# Mutating a minibinder against BPSY_1764

The target is the UPF0102 protein BPSY_1764 from Bifidobacterium.

Target sequence: MTQHHINSLHGYADHQRTIASIRSLLLDPGISAKRVGALGETYVAAWLASRGWTILDRNWGTRYGELDIVGADPEGILVFVEVKTRRSTTFGHAQEAVDSRKQAHLRSVAAQWMIAPEHRRSRAGIRFDVVTLTLTDGGLSLRHIPGAF

Starting binder: MRRRSSREARAEARTAVKDILAIFGVDASAFSEEELQFFVRLAMSGGKKPSPSDVSRFFRIMRRVMDSKEEAALILEHILSFRP

Computed backbone of the complex, before any changes:
């Protein structure tokens, strides 16, 4: 069995261990705000991978902006995922929305990703998702909004 | 450089044009072959500024499929950023 096949067979269990480790770090009351954001993105990448996604890139960007996660869902749709990590004091739909200026910005960075020679590939489709990770007292909740814009 | 021949570069430009359009929610099937070849010609320009008539033609074509002039301008910008 090749290393690629070995990783595929064990990917779910590895991703669950990663998720558990990151959850513990995120729930540490001493964690800094910058570290929360970075760990939240890593948590979401591992969570998507555990659901059969292929993670193609993370924190990819140019001097004009950054894509949090670039992935292919299990059906081969190329998906650009915006991750929002926050501590719970208030939760609502407006906090999950990406305004129109940010949407245009993210589409532009995604276009730059796609025209880079190393990223040119066939695809089943293109989609933009939002994943919100909310830290509450003693817990964490994840909301995945496919096709958010 | 990844480009080896003119034919290969045009094929890659065509793929890039279709991907840029799809990013902004536009299916390439909305355009005639002549219109797609016009977009490919813009992509093959190596970043040279398009003529005013080319700009007008581009926006006239895009008005058929989208209301946002701002998004159409972004599509043009990314097409012109392609390097064959």
């Amino acid at each position: 069995m090749t290393q690629h096949h070995i990783n595929s067979l064990h990917g779910y269990a590895d991703h669950q261990r990663t998720i558990a480790s990151i959850r513990s770090l995120l729930l540490d009351p001493g964690i800094s705000a910058k570290r929360v954001g970075a760990l939240g993105e890593t948590y979401v990448a591992a969570w998507l991978a555990s659901r059969g996604w292929t993670i193609l890139d993370r924190n990819w960007g140019t001097r004009y902006g950054e894509l949090d996660i670039v992935g292919a869902d299990p059906e081969g749709i190329l998906v650009f995922v915006e991750v929002k990590t926050r501590r719970s004091t208030t939760f609502g739909h407006a906090q999950e929305a990406v305004d129109s200026r940010k949407q245009a910005h993210l589409r532009s960075v995604a276009a730059q990703w796609m025209i880079a020679p190393e990223h040119r590939r066939s695809r089943a489709g293109i989609r933009f998702d939002v994943v919100t990770l909310t830290l509450t007292d003693g817990g964490l909740s994840l909301r995945h909004i496919p096709g958010a814009f | 450089m990844r480009r080896r021949s003119s034919r290969e570069a045009r094929a890659e430009a065509r793929t890039a044009v279709k991907d840029i359009l799809a990013i902004f929610g536009v299916d390439a099937s909305a355009f005639s072959e002549e219109e797609l070849q016009f977009f490919v010609r813009l992509a093959m320009s190596g970043g040279k500024k398009p003529s005013p008539s080319d700009v007008s033609r581009f926006f006239r074509i895009m008005r058929r499929v989208m209301d946002s002039k701002e998004e159409a301008a972004l599509i043009l910008e990314h097409i012109l950023s392609f390097r064959p």

Every structure and binding effect here is a computer model's estimate, plausible perhaps but never measured.

## Helix 1, helix 4 and the tail

The starting binder is the first template, the design each variant is built from and compared with. One variant carries Ala16→Tyr and Ala22→Lys in helix 1, where the alanines graze target Ile115 and Ile126, respectively. The pair is predicted to diminish binding. The model cannot place this variant reliably, perhaps because longer side chains crowd those nonpolar residues.

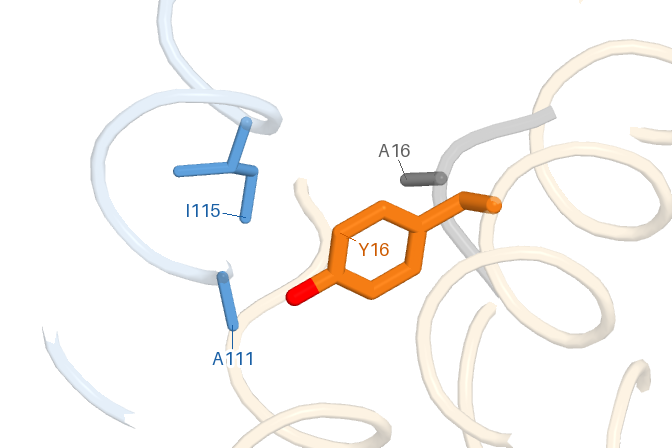
Binder Ala16→Tyr near target Ala111 and Ile115, with the old side chain gray, the new one orange and the target's residues blue. Dashes in these pictures mark polar contacts in a single prediction; the discussion ignores those that don't recur across predictions.

Binder Glu12 forms a salt bridge with target Arg120, and binder Phe24 lies against target Arg107. Combining Glu12→Lys with Phe24→Leu gives a far poorer predicted binder, with no dependable docking. Lysine may repel the arginine that glutamate attracted, and leucine lacks a flat ring to lay against Arg107.

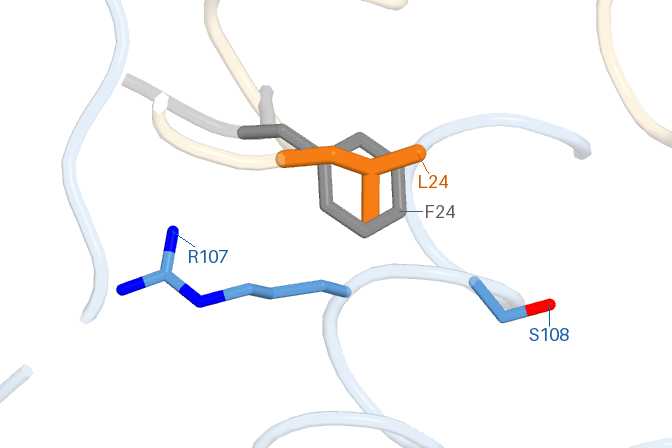
Binder Phe24→Leu near target Arg107 and Ser108.

Ile20→Val shortens a helix 1 side chain resting on target Ile115, while Phe82→Leu replaces a ring in the binder's tail that meets target Arg120. Together they are expected to hurt badly. The complex becomes uncertain, and either loss of surface could be responsible.

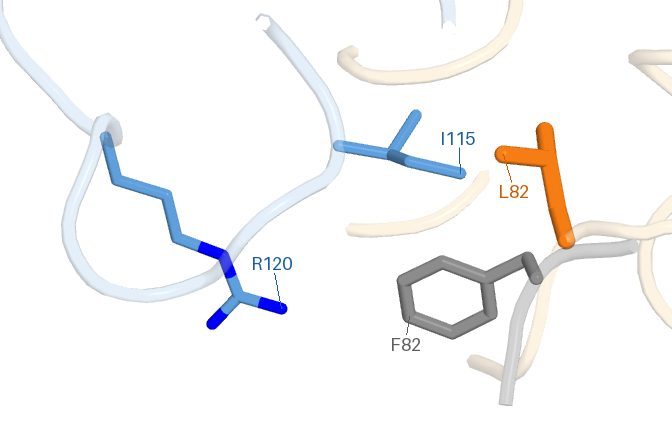
Binder Phe82→Leu near target Ile115 and Arg120.

Arg2→Gln alters a loop residue with no lasting target contact, and Leu74→Ile alters a helix 4 residue that brushes target Ala104 and Ser108. This variant is a poorer predicted binder and has no reliable placement. Such sparse contacts do little to explain why.

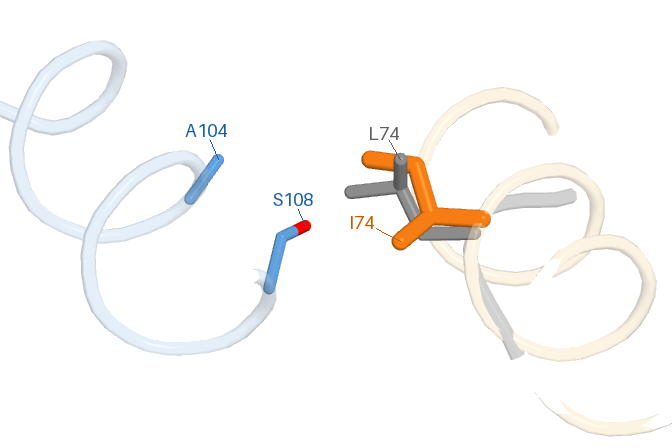
Binder Leu74→Ile near target Ala104 and Ser108.

## Helix 1 and the N-terminal loop

Binder Ile23 nestles among target Phe80, Arg107, Ala110, Ala111, Met114, Ile126 and Phe128, and its backbone hydrogen-bonds to Arg107. Ile23→Trp comes with Phe24→Glu, which replaces the ring against that arginine. The model predicts that they greatly diminish binding, and it settles on no clear complex. Tryptophan may overfill the largely nonpolar pocket, and glutamate gives up an aromatic surface.

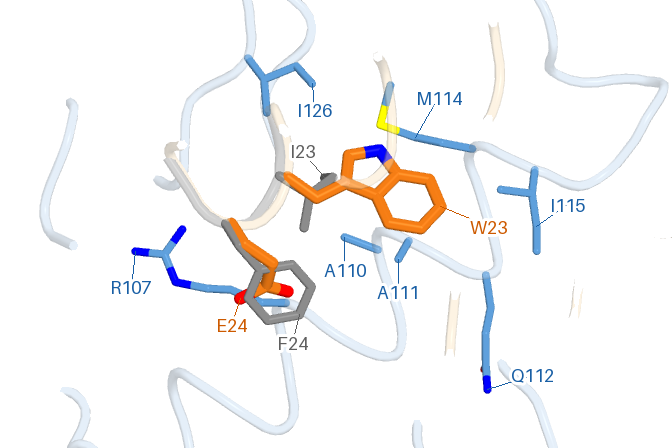
Binder Ile23→Trp and Phe24→Glu, laid onto the template's pose, near target Arg107, Ala111, Met114 and Ile126.

Ser6→Ala changes a residue early in helix 1 that makes no consistent contact with the target. Predicted binding is essentially unchanged. Alanine also stays clear of the interface, and the template keeps its serine.

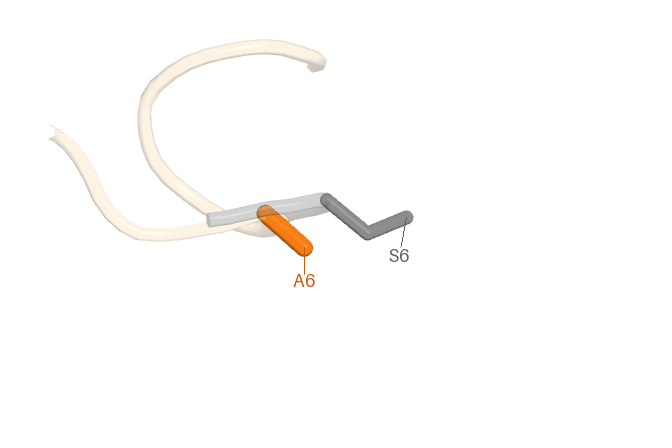
Binder Ser6→Ala, with no target residue close enough to draw.

Binder Asp19 leans on target Met114 and forms a salt bridge with target Arg123. Asp19→Tyr is paired with Ile23→Asn in the pocket beside Met114. The combination is expected to hurt severely, and its position on the target is unresolved. Losing the charge pair and burying a polar amide are both plausible costs.

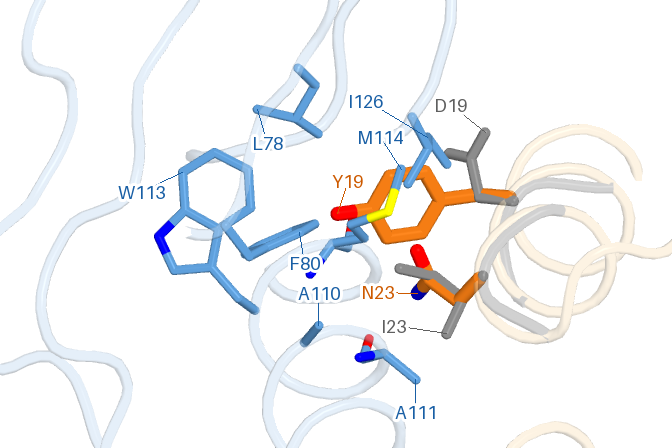
Binder Ile23→Asn and Asp19→Tyr, laid onto the template's pose, near target Phe80, Ala111, Met114 and Ile126.

Arg3→Val removes a charge from the binder's N-terminal loop, at a position with no persistent target contact. It is expected neither to help nor to hurt. Valine finds no partner either, and the mutation is set aside.

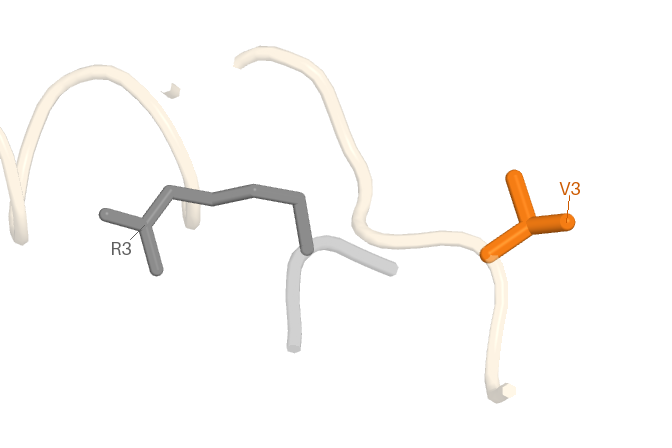
Binder Arg3→Val, with the old binder laid onto the new pose and no target residue close enough to draw.

Glu12→Leu gives up the salt bridge to target Arg120, and Phe24→Trp enlarges the ring against target Arg107. The pair is predicted to boost binding, and this variant becomes the template. Binder Leu12 rests against Arg120, while Trp24 spreads from Arg107 onto target Ser108 and Ala111. The backbone of binder Arg83 also gains a hydrogen bond to Arg120. Broader packing may account for the gain, but neither mutation can be credited alone.

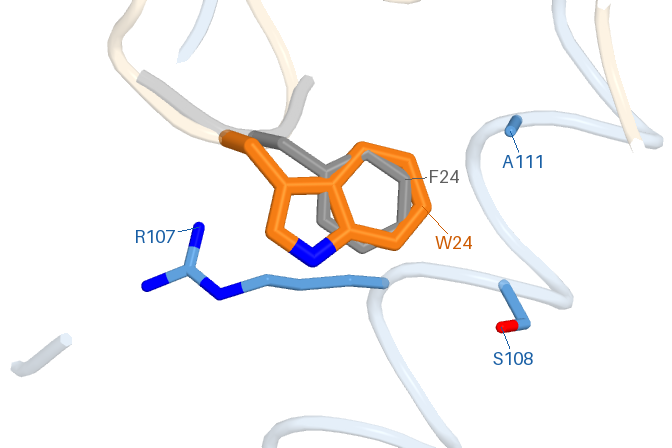
Binder Phe24→Trp near target Arg107, Ser108 and Ala111.

## Around target Arg107, Ile115 and Arg120

In this template, binder Glu77 in helix 4 just reaches target Tyr64, and binder Phe82 skims target Ile115 and Arg120. Glu77→Leu with Phe82→Lys makes a much poorer predicted binder that cannot be docked with confidence. The light contacts hardly account for so large a drop, though losing the ring and adding a positive charge near Arg120 could both contribute.

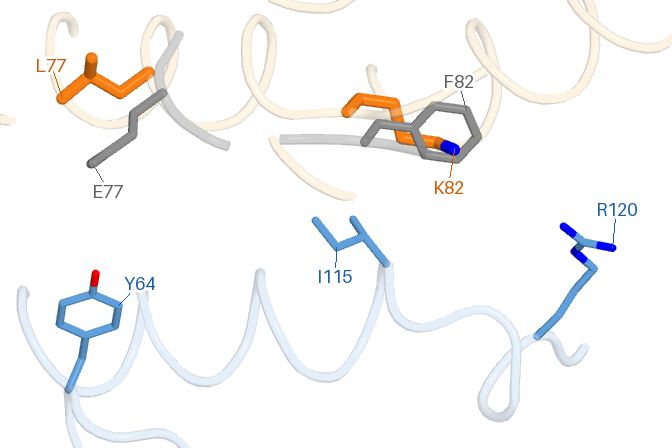
Binder Phe82→Lys and Glu77→Leu near target Tyr64, Ile115 and Arg120.

Arg4→Lys changes a loop residue whose positive charge sits near target Arg120. Alongside it, Trp24→Phe shrinks the ring covering target Arg107, Ser108 and Ala111. Predicted binding stays about level, so the template stands. Binder Lys4 retains the like-charge encounter, Phe24 keeps only the Arg107 contact, and binder His78 gains a hydrogen bond to target Gln112. Either aromatic ring seems acceptable at position 24.

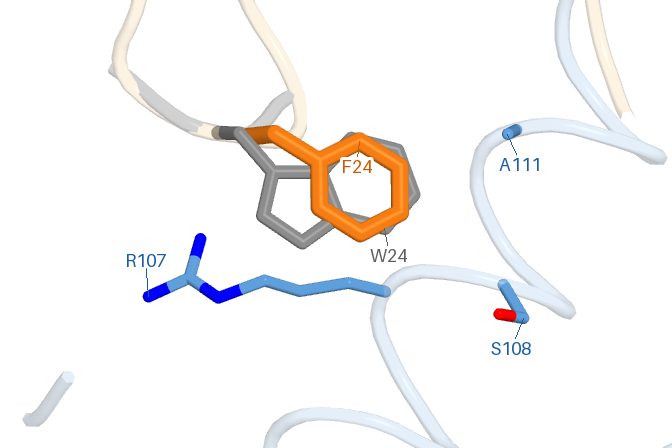
Binder Trp24→Phe near target Arg107, Ser108 and Ala111.

Ala16→Tyr and Ile23→Trp now appear together, replacing an alanine that grazes target Ile115 and an isoleucine enclosed by the pocket around target Ala111 and Met114. They are predicted to diminish binding sharply. No trustworthy complex emerges, possibly because the large rings hold helix 1 away from the target.

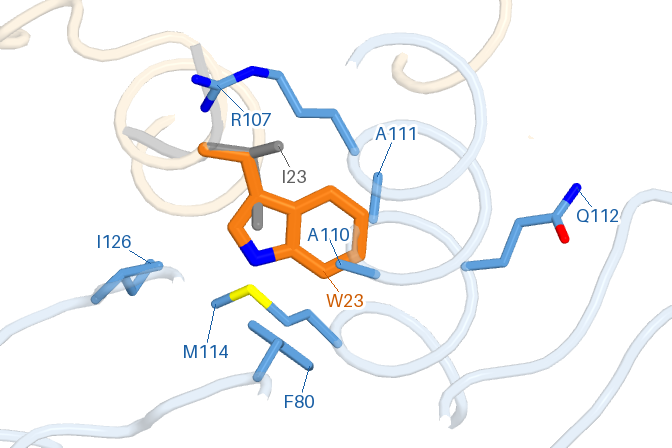
Binder Ile23→Trp, laid onto the template's pose, near target Phe80, Ala111, Met114 and Ile126.

Ala16→Glu and Ile20→Phe change neighboring turns of helix 1 that both face target Ile115, the alanine lightly and the isoleucine more fully. The result is a far poorer predicted binder whose placement is uncertain. Both replacements add bulk, and glutamate also brings charge to a nonpolar surface.

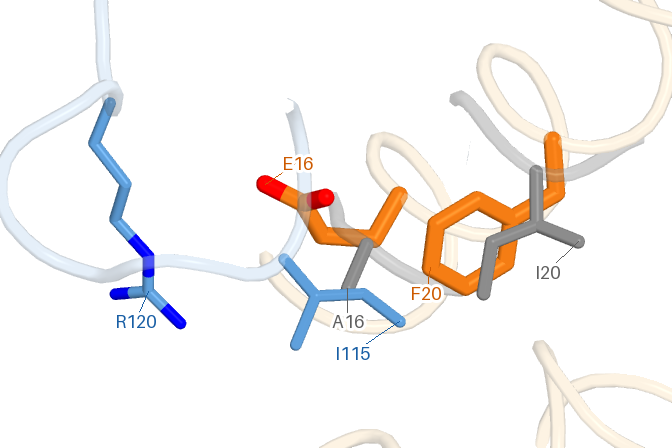
Binder Ile20→Phe and Ala16→Glu near target Ile115 and Arg120.

Arg4→Tyr removes the positive charge near target Arg120, while Phe82→Gln replaces the ring that skims that arginine and target Ile115. This is expected to hurt a great deal, and the docking is again unreliable. Every variant lacking binder Phe82 has fared badly, which suggests the ring matters, although each carries another mutation.

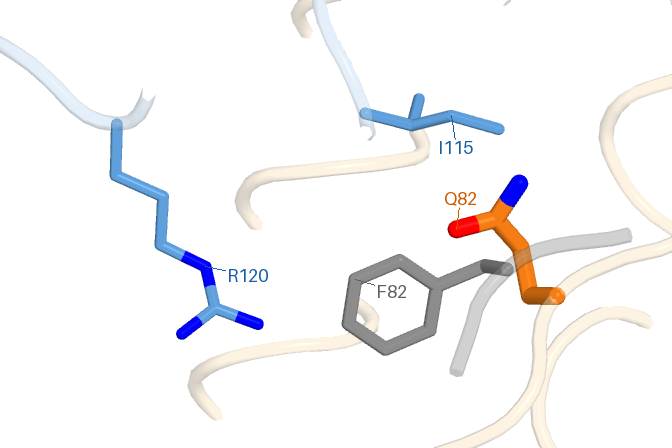
Binder Phe82→Gln near target Ile115 and Arg120.

## Helix 1 against target Ala111 and Ile115

Ile23→Ala, made alone, cuts back the side chain that reaches target Arg107, Ala110, Ala111, Met114, Ile126 and Phe128. It is predicted to boost binding greatly and is carried into a new template. Binder Ala23 keeps the backbone hydrogen bond to Arg107 but packs only against Ala111. Elsewhere, binder Ala16 settles onto target Ile115, while binder Leu12 loosens from target Arg120 and binder Trp24 from Ala111. Isoleucine may have been too large, with a methyl group letting the helix seat better. A residue with many neighbors does not necessarily fit well among them.

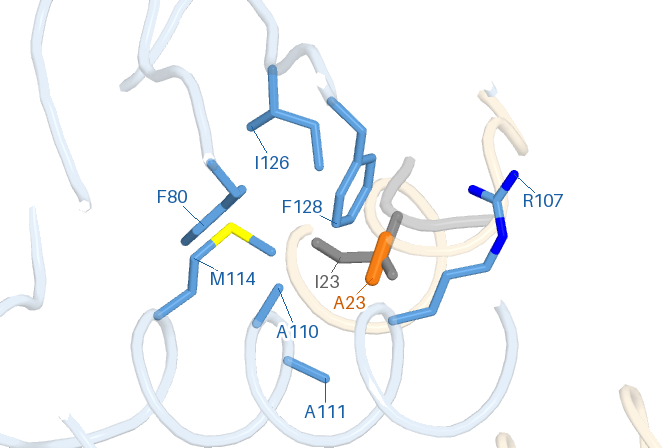
Binder Ile23→Ala near target Phe80, Arg107, Ala111, Met114, Ile126 and Phe128.

Binder Leu12 now only brushes target Arg120, and binder Ile20 still rests on target Ile115. Leu12→Glu with Ile20→Val yields a better predicted binder, which takes over as the template. Glu12 restores the salt bridge, and Val20 lightly meets target Ala111 and Ile115. The charge pair may be worth more than a loose leucine contact, or valine may suit the reseated helix. Valine's earlier poor showing came with Phe82→Leu and with Ile23 still present, so context probably matters.

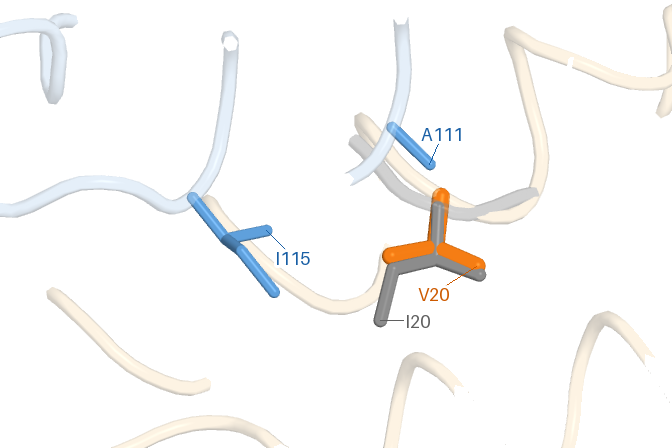
Binder Ile20→Val near target Ala111 and Ile115.

Val20→Phe places a ring where valine makes only slight contact with target Ala111 and Ile115. On its own, it is predicted to diminish binding drastically. The model loses any firm placement, suggesting that the light contact leaves no room for an aromatic group.

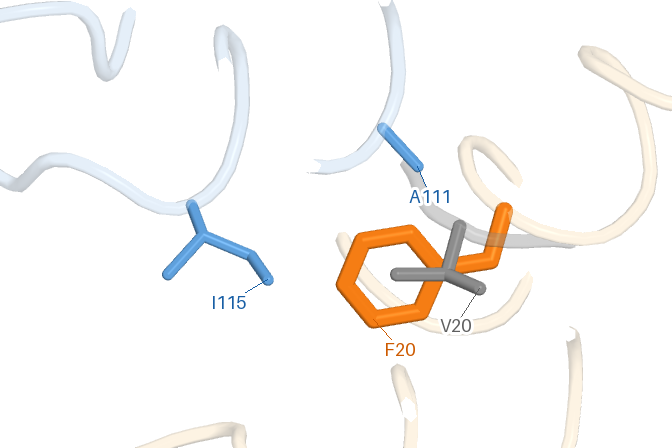
Binder Val20→Phe near target Ala111 and Ile115.

## Helix 4 and target Ser108

Binder His78 sits against target Tyr64, Ser108, Ala111 and Gln112 and hydrogen-bonds to Ser108, while the backbone of binder Arg83 bonds to target Arg120. His78→Leu with Arg83→Trp is expected to hurt substantially. Leu78 still touches Ser108 and Gln112 but cannot supply the hydrogen bond, and Trp83 holds no lasting contact. Binder Asp19 also stops packing against target Arg123. Binder Val20, Ala23 and Glu71 gain packing with target Ala111, Arg107 and Ala104, respectively, but this apparently cannot offset the lost contacts.

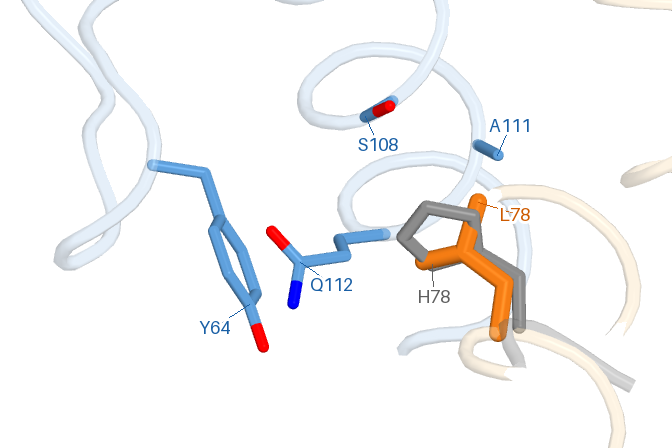
Binder His78→Leu near target Tyr64, Ser108, Ala111 and Gln112.

Leu74→Arg puts a long, charged side chain where leucine grazes target Ser108. The variant is a poorer predicted binder, even though binder Arg74 forms a hydrogen bond to that serine. The contacts do not explain the decline, and the template keeps leucine.

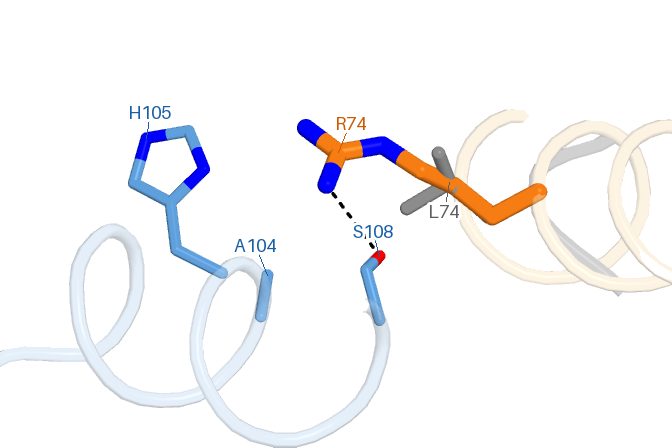
Binder Leu74→Arg near target Ala104, His105 and Ser108.

## The resulting complex

The best design differs from the start by Ile20→Val, Ile23→Ala and Phe24→Trp, with position 12 back at glutamate. It is a far better predicted binder than the starting design, and its interface is modelled with confidence.

Final binder: MRRRSSREARAEARTAVKDVLAAWGVDASAFSEEELQFFVRLAMSGGKKPSPSDVSRFFRIMRRVMDSKEEAALILEHILSFRP

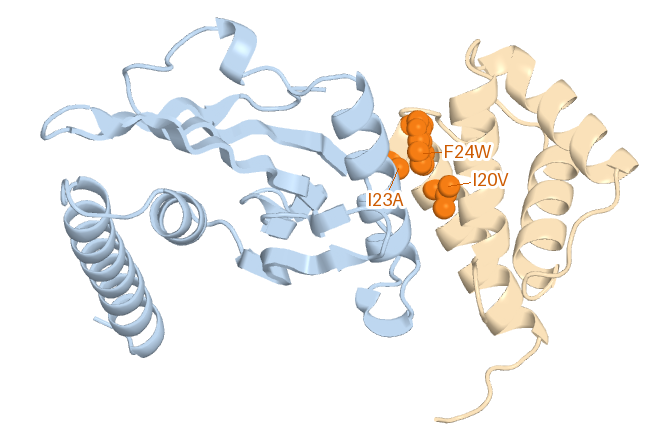
The final complex, with the target pale blue, the binder pale orange and the side chains that differ from the start shown as orange spheres.

## What the target wants from a binder

The predictions favor compact, nonpolar side chains where binder helix 1 crosses the target. The clearest evidence is for alanine at position 23, against target Ala111, with its backbone bonded to target Arg107. Binder Ala16 and Ala22 rest on target Ile115 and Ile126, and position 20 suits valine in this setting. Position 24 appears to need an aromatic ring against Arg107, either tryptophan or phenylalanine.

Acidic residues meet the target's arginines in the final model: binder Glu12 pairs with Arg120, Asp19 with Arg123, and Glu77 with Arg63, while also hydrogen-bonding to target Tyr64. Leucine can serve at position 12, so that salt bridge seems optional. The predictions also favor keeping binder Leu74, His78 with its hydrogen bond to target Ser108, and Phe82 and Arg83 beside target Arg120, though most of this evidence comes from paired mutations.

They disfavor phenylalanine at binder position 20 and arginine at 74. Less certainly, they disfavor bulky or charged residues at 16 and 22, large or polar ones at 23, and lysine at 12 or 82. Against this target, a close fit is expected to count for more than extra contacts.